# Reading a minibinder's interface with NapF, one replacement at a time

The surface that this minibinder covered on the bacterial protein NapF was made largely of loops, with parts of helices and a strand alongside. It offered leucines, alanines and aromatic rings, together with exposed backbone groups and some charged side chains. All structures and effects described here were computed, and none came from a binding measurement.

Target sequence: MTHFFCRWLTQALGGSRKPEVVCHEARPPWAIEESQFLSLCSRCGECFKACPNGLLKPANQPEYDDTPIAGTPVLDLACGQCSYCGSCARACPTGALDLQLGRQVQTRVRIEASCQARQGFYCLLCEDACPQQAIKATADGVSINMAACDGCGACGLACLHGAITLIPQL

Starting binder, 80 residues: QSEEEKRIERNNIKRVLRMLENRLKKTVEDNALIQSGRTKKGRRLKREHLEEWGGATIEPYIEFVREMIILLRKRLRELQ

Predicted complex (target, then binder):
């Protein structure tokens, strides 16, 4: 009986050393500091209904079960961009989303292998789409000025080669 | 697909189409000037930018954008 791995025995032998569960998905740009956010958010879903671009969904990854993270709003930027309209914050009844905060989604851009510029082909789609002018495309690929990027996701929507992934930056 | 999901998709397609149509017009004009050997003040700077692409041609980009506009217009009609 040198190794059998039922869940009860793994826990009894101290094999369960999971790191503290944190939300690894991006919050709406108006979200207050995370610990306060988790205490103030009533998980009511009014922000989901209010987003005109359908970007908000409840945090529902299995590791969030039984944590304060479950059911709180996260952004899905794979299918759209944040316009920073503020509708989600205006709909929030508790102030967990607060319009007085700065406009920034905490994401970074990852350029995938399908990028035409990385392959040496002419392409300006993402550069043209960026409202912050944070993107430069050249024959050497795509570079992003992270200090200028506000995380809105416009470049992902515009890349018709599917080469842009927005990764939460927590 | 729900009516709300269709509305969101229509809006995203319209946003992308507007961007593509505006960019296509400008890119076709710039390519025609480069091919003819003509230069203008602002156009010269854009020609130098294109040369930074190491001699890459832009016609495949133009054709891709045209194809995408056709496909997105078709999808938009399907969502009506």
């Amino acid at each position: 009986m040198t190794h059998f791995f039922c869940r009860w025995l793994t826990q009894a032998l101290g094999g369960s050393r999971k790191p503290e569960v944190v939300c690894h998905e991006a919050r709406p740009p108006w979200a207050i500091e995370e610990s306060q956010f988790l205490s103030l958010c009533s998980r009511c879903g009014e922000c989901f209904k209010a987003c005109p671009n359908g970007l908000l969904k409840p945090a529902n990854q299995p590791e969030y079960d039984d944590t304060p993270i479950a059911g709180t709003p996260v952004l899905d930027l794979a299918c759209g961009q944040c316009s920073y309209c503020g509708s989600c914050a205006r709909a929030c009844p508790t102030g967990a989303l607060d319009l007085q905060l700065g406009r920034q989604v905490q994401t970074r851009v990852r350029i995938e292998a399908s990028c035409q510029a990385r392959q040496g082909f002419y392409c300006l789609l993402c550069e043209d789409a960026c409202p912050q002018q944070a993107i430069k495309a050249t024959a050497d690929g795509v570079s992003i000025n992270m200090a200028a990027c506000d995380g809105c996701g416009a470049c992902g929507l515009a890349c018709l080669h599917g080469a842009i992934t927005l990764i939460p930056q927590l | 697909q729900s009516e709300e999901e269709k509305r969101i998709e229509r809006n995203n397609i319209k946003r992308v189409l507007r961007m593509l149509e505006n960019r296509l017009k400008k890119t076709v004009e710039d390519n025609a000037l480069i091919q003819s050997g003509r230069t203008k003040k602002g156009r010269r700077l854009k020609r130098e930018h294109l040369e930074e692409w190491g001699g890459a041609t832009i016609e495949p980009y133009i054709e891709f954008v045209r194809e995408m506009i056709i496909l997105l217009r078709k999808r938009l009609r399907e969502l009506q």

The binder's first helix ran from target Pro52 and Asn53, past Leu157 and Leu160, to Asp128. Its second helix met the region around target Tyr122 and Ala139, and its third lay across target Tyr122, Leu125, Leu160 and His161. Each variant carried one replacement in the binder and was compared with the reference, meaning the best design up to that point.

## 1. H49E

The H49E variant scored about level with the starting design, which remained the reference. Binder His49, in the second helix, had only grazed target Leu124 and Lys136, and glutamate made no consistent contact. A negative charge might have paired with that lysine, but no salt bridge appeared. New contacts elsewhere, including binder Met19 against target Leu125, brought no net advantage.

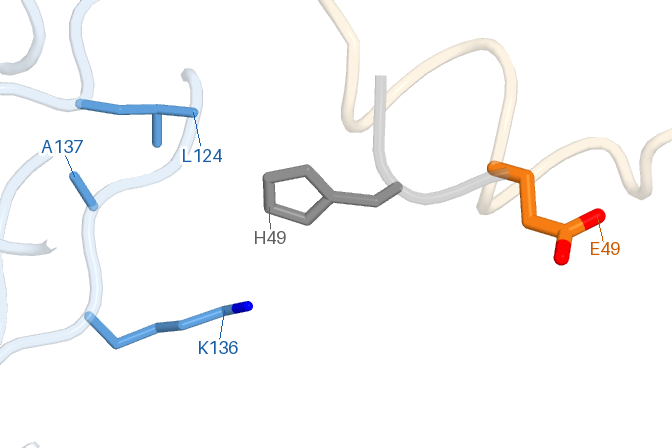
H49E with target Leu124, Lys136 and Ala137, showing the old side chain in gray, the new one in orange and target residues in blue. The close-ups each come from a single predicted structure, whose polar contacts are dashed; the description keeps to bonds found in a majority of the models.

## 2. M68Y

M68Y, in the third helix, was disfavored by the calculation and dropped. Both methionine and tyrosine rested against target Leu160, and binder Arg15 even gained a hydrogen bond to target Asn53, so the contacts did not explain the decline. A flexible methionine may have fitted beside the leucine more easily than a rigid ring with a polar tip.

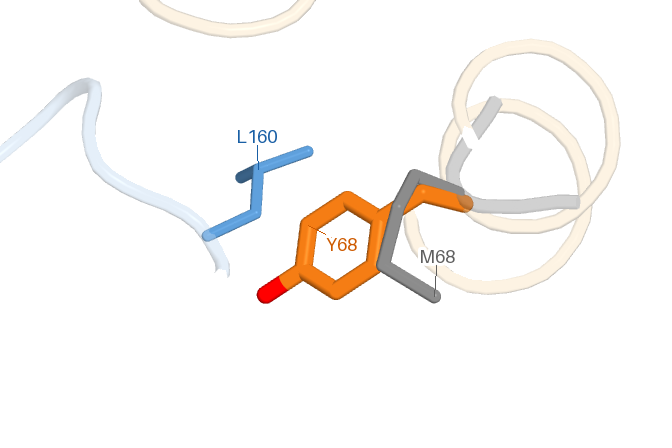
M68Y shown with target Leu160.

## 3. R7T

The R7T replacement was predicted to be harmless, but offered no gain and was not kept. Arg7, in the binder's first helix, had donated a hydrogen bond to the backbone of target Pro52, while the shorter threonine had no lasting partner. That bond probably contributed little, as is common where water competes for the same groups.

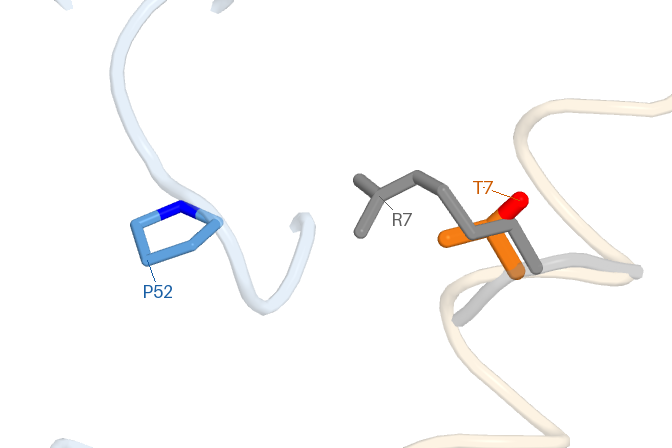
R7T shown with target Pro52.

## 4. R15I

R15I was predicted to improve binding, and this variant became the reference. Arginine at this first-helix position had brushed target Asn53, Gln81 and Leu157, and isoleucine stayed in similarly light contact with the last two. No new interaction accounted for the gain. One possibility is that a compact nonpolar group suited the edge of Leu157 better than a long, charged one.

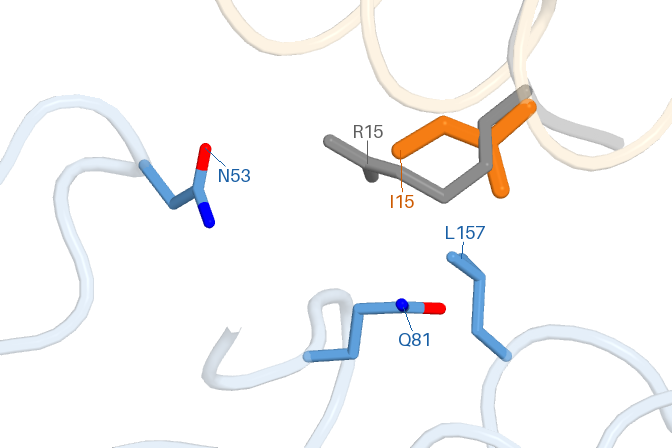
R15I with target Asn53, Gln81 and Leu157.

## 5. V65I

With V65I the prediction was essentially unchanged, so valine stayed. Neither side chain at this third-helix position consistently reached the target. Elsewhere, binder Tyr61 gained a hydrogen bond to the backbone of target Leu124, while binder Arg23 lost its packing against target Asp128 and binder Glu52 lost a backbone hydrogen bond to target Ala139. These shifts may have been minor or may have cancelled out.

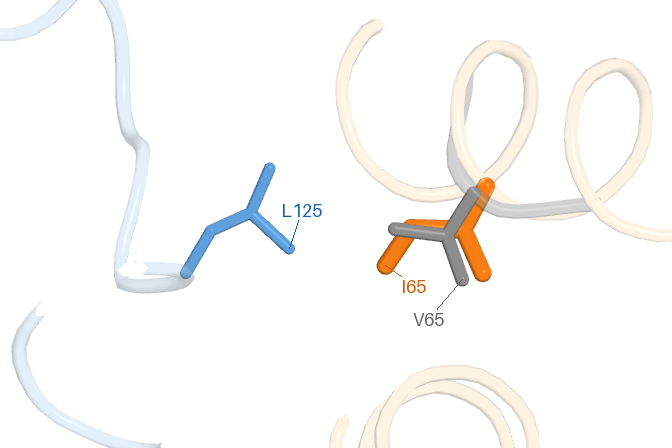
V65I shown with target Leu125.

## 6. V16F

The V16F variant scored below the reference and was set aside. Val16, in the binder's first helix, had nestled against target Leu157 and Leu160, whereas phenylalanine met Ala158 and Leu160. Binder Asn12, Leu20 and Leu50 also lost their packing against target Leu157, Leu160 and Tyr122, respectively. This pattern suggested that the ring was too bulky and pushed other side chains away from the surface.

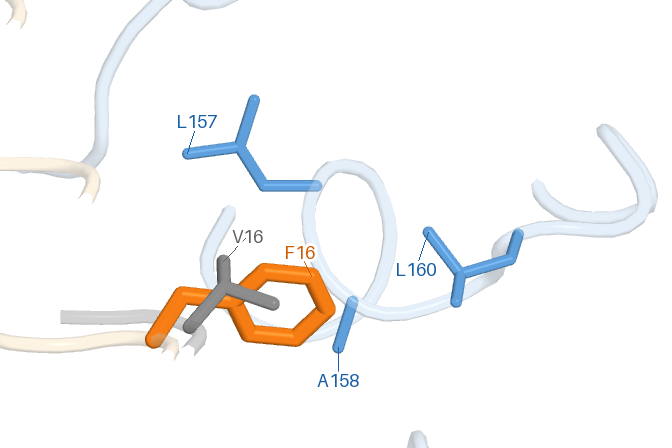
V16F with target Leu157, Ala158 and Leu160.

## 7. Y61F

Y61F was computed to be favorable and was carried forward with R15I. Stripped of its hydroxyl, this third-helix ring still lay against target Tyr122, Cys123 and Leu125. Binder Met19 and Leu20 now joined it on Leu125, and binder Arg23 shifted its packing from target Asp128 to Leu124. A hydrogen bond from binder His49 to target Tyr122 disappeared, but a closer nonpolar cluster plausibly outweighed that loss.

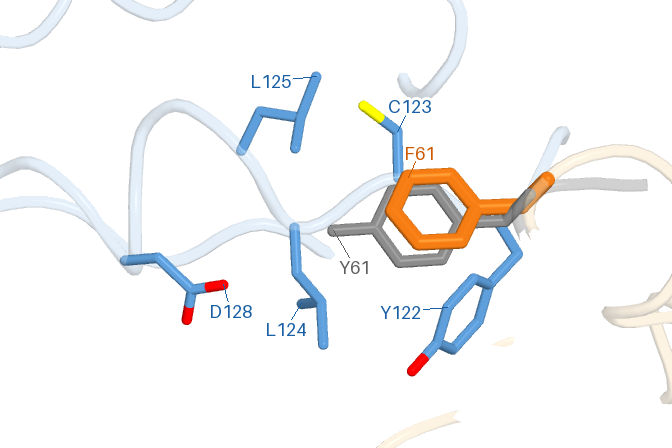
Y61F with target Tyr122, Cys123, Leu124, Leu125 and Asp128.

## 8. T57P

The T57P variant scored above the reference and took its place. Position 57 lay in the binder loop just before the third helix, where both threonine and proline only skimmed target Tyr122. Binder His49 came to rest against that tyrosine, while binder Leu20 left target Leu125. Because proline restricts backbone motion, it may have helped by steadying the loop and the helices on either side.

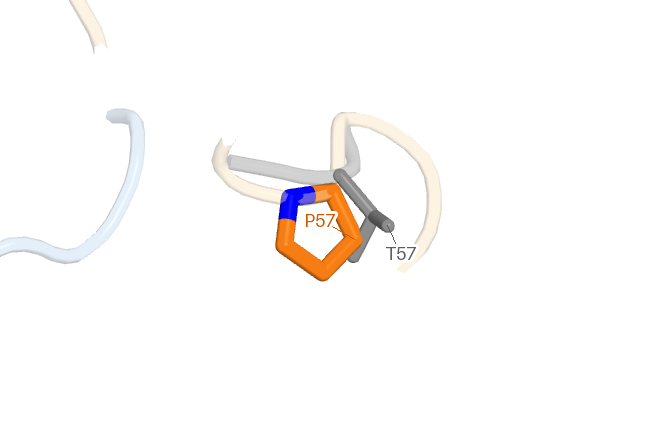
T57P in the binder, with no target residue near enough to be drawn.

## 9. I58M

I58M was computed to be neutral, and isoleucine was retained. Both side chains, at the start of the binder's third helix, leaned on target Tyr122. That ring seemed to accept either a branched or an unbranched nonpolar partner of about this size.

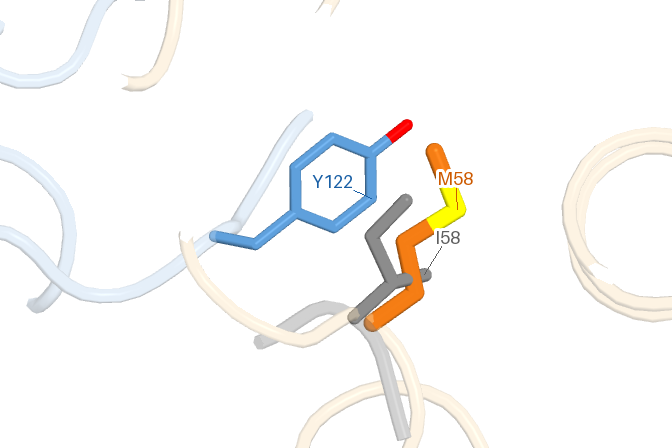
I58M shown with target Tyr122.

## 10. F61V

F61V was predicted to impair binding severely and was rejected. Binder Phe61 had spanned target Tyr122, Cys123 and Leu125, but valine reached only Tyr122. Binder Val16 also lost contact with target Leu160. Nonpolar character alone was apparently insufficient here, since the small side chain probably left unfilled much of the space that the ring had occupied.

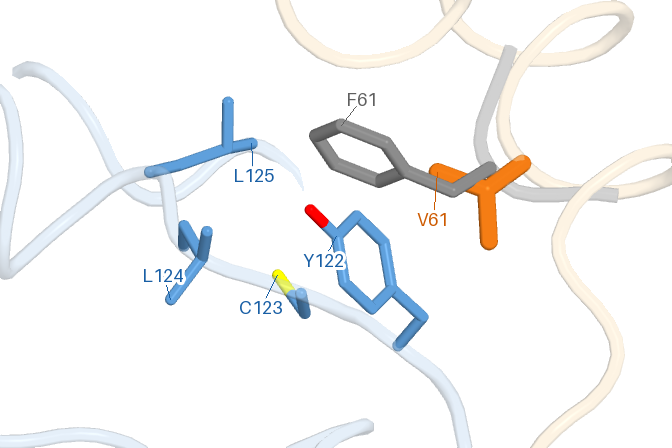
F61V with target Tyr122, Cys123, Leu124 and Leu125.

## 11. I8N

The I8N replacement was computed to be unfavorable, so the reference stood. Ile8, early in the binder's first helix, had sat against target Asn53, while asparagine made only glancing contact with Asn53 and Gly54. A polar target residue can still provide a packing surface, and the replacement seems to have given up that fit without earning a hydrogen bond in return.

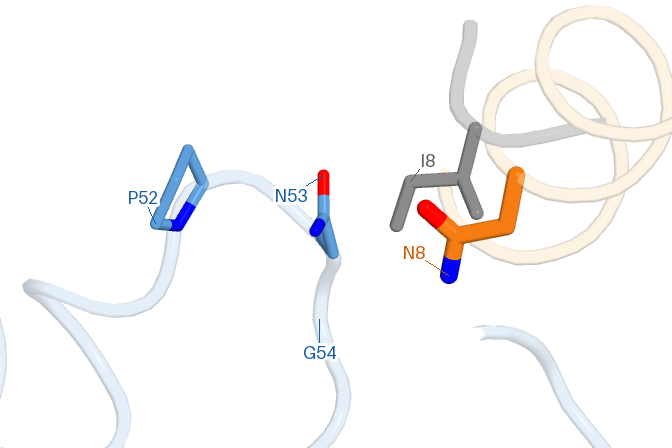
I8N with target Pro52, Asn53 and Gly54.

## 12. E52D

E52D was predicted to be harmful and was not adopted. Glu52, in the binder's second helix, had formed a salt bridge with target Lys136 and a backbone-to-backbone hydrogen bond with target Ala139. Aspartate kept both and added contact with target Thr138, although binder His49 slipped off target Tyr122. The contacts gave no clear cause, but aspartate's shorter reach or weaker preference for helices may have strained the local geometry.

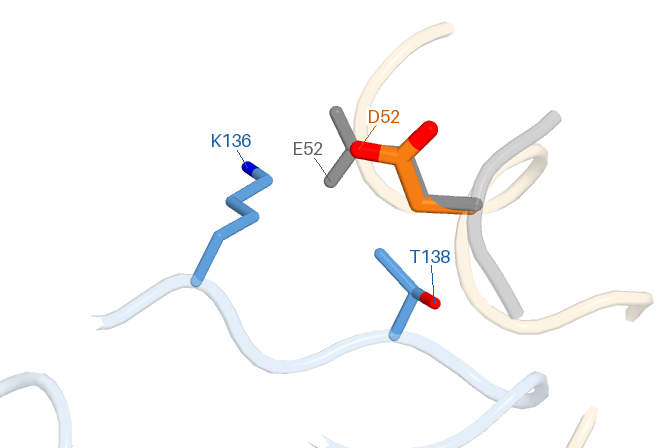
E52D with target Lys136 and Thr138.

## 13. E52R

Reversing the charge with E52R left the prediction about the same, and glutamate remained. Arginine formed a salt bridge with target Glu127, lay along Lys136 and Thr138, and donated a hydrogen bond to the backbone of Ala137, while the backbone bond to Ala139 persisted. The added interactions may have been offset by placing a positive charge close to target Lys136.

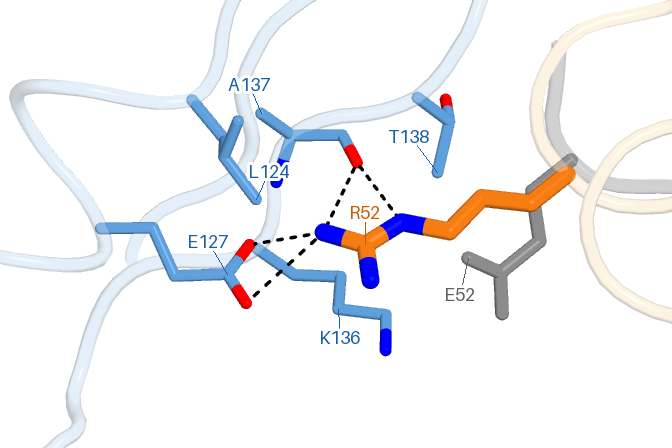
E52R with target Leu124, Glu127, Lys136, Ala137 and Thr138.

## 14. E52V

E52V was neither favored nor disfavored by the calculation and was not carried forward. Valine gave up the salt bridge to target Lys136, touched Thr138 and preserved the backbone bond to Ala139. As with arginine, binder Leu20 and Phe61 gained contacts with target Leu125 and Leu124, respectively. The salt bridge thus appeared dispensable, and aspartate's penalty more likely reflected its shape or backbone preferences than its charge.

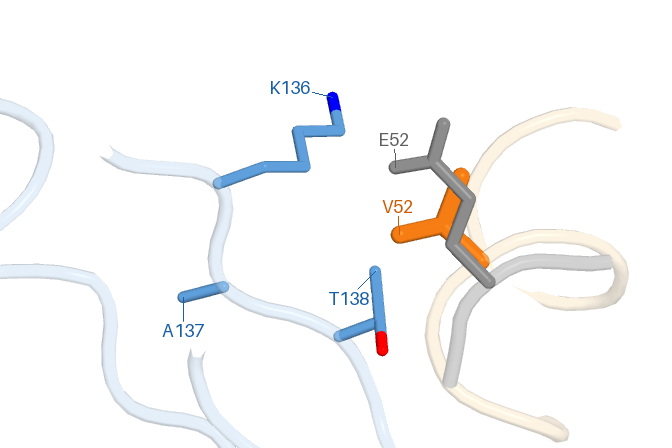
E52V with target Lys136, Ala137 and Thr138.

## 15. W53D

The W53D variant scored far below the reference and was discarded. Trp53, in the binder's second helix, had lain among target Ala117, Phe121, Tyr122, Cys123, Ala137, Thr138 and Ala139. Aspartate held none of these contacts, and binder Glu52 lost its links to target Lys136 and Ala139. New contacts from binder Ala56 to target Phe121 and Tyr122 did not compensate. The broad indole ring probably anchored this whole region, which a small charged group could not do.

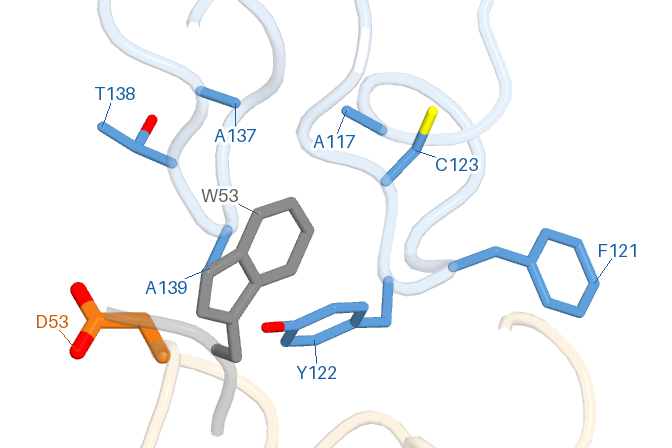
W53D with target Ala117, Phe121, Tyr122, Cys123, Ala137, Thr138 and Ala139.

## 16. F61R

F61R was disfavored by the calculation, leaving phenylalanine in place. Arginine still lay against target Tyr122 and Cys123, and made hydrogen bonds to the Tyr122 backbone and to His161. However, it lost target Leu125, and binder Val16 parted from target Leu160. Its long chain may have replaced more of the ring than valine did, consistent with the smaller penalty, but its charge probably suited these nonpolar surroundings poorly.

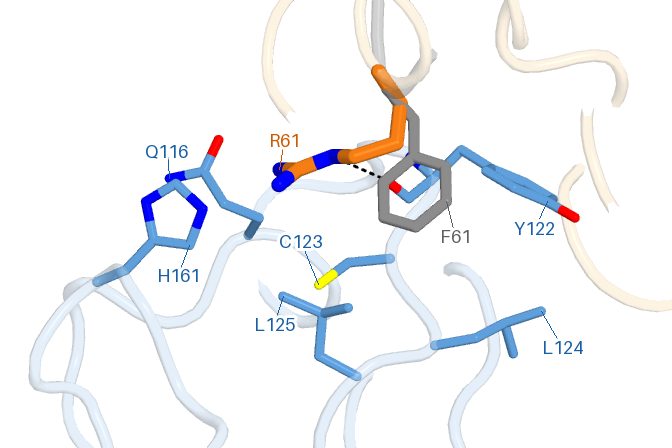
F61R with target Gln116, Tyr122, Cys123, Leu124, Leu125 and His161.

## The resulting design and what NapF asks of a binder

The best design combined R15I, Y61F and T57P. It scored far above the starting binder, and its interface was predicted with confidence.

Final sequence: QSEEEKRIERNNIKIVLRMLENRLKKTVEDNALIQSGRTKKGRRLKREHLEEWGGAPIEPFIEFVREMIILLRKRLRELQ

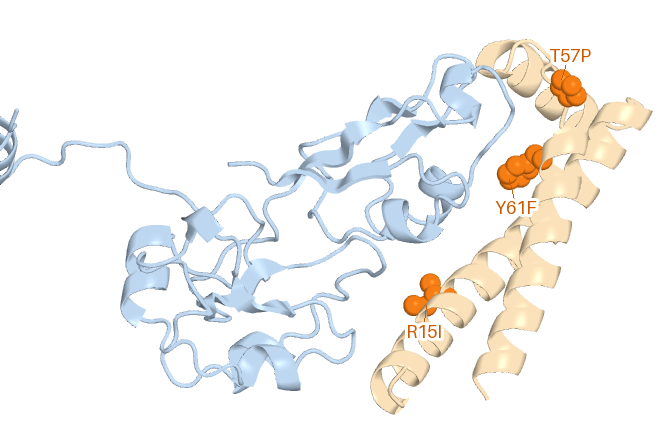
The whole final complex, with the target in pale blue, the binder in pale orange and the side chains that differ from the start as orange spheres.

Above all, the predictions favored large aromatic side chains at binder positions 53 and 61: tryptophan between the target's Tyr122 loop and the stretch from Ala137 to Ala139, and phenylalanine reaching across to target Leu125. Around these anchors, they favored binder Val16 against target Leu157 and Leu160, binder Met68 against target Leu160, and binder Ile8 against target Asn53. Isoleucine at binder position 15 and proline at 57 were also preferred despite making little direct contact.

Binder positions 7, 49, 58 and 65 tolerated the replacements tried, and position 52 accepted glutamate, arginine or valine, each with the backbone bond to target Ala139 intact. The calculations argued most strongly against aspartate at 53 and valine at 61. They also pointed away from a hydroxyl or positive charge at 61, bulky rings at 16 and 68, asparagine at 8 and aspartate at 52. On this surface, well-fitted nonpolar side chains generally appeared to count for more in the predictions than additional hydrogen bonds or salt bridges.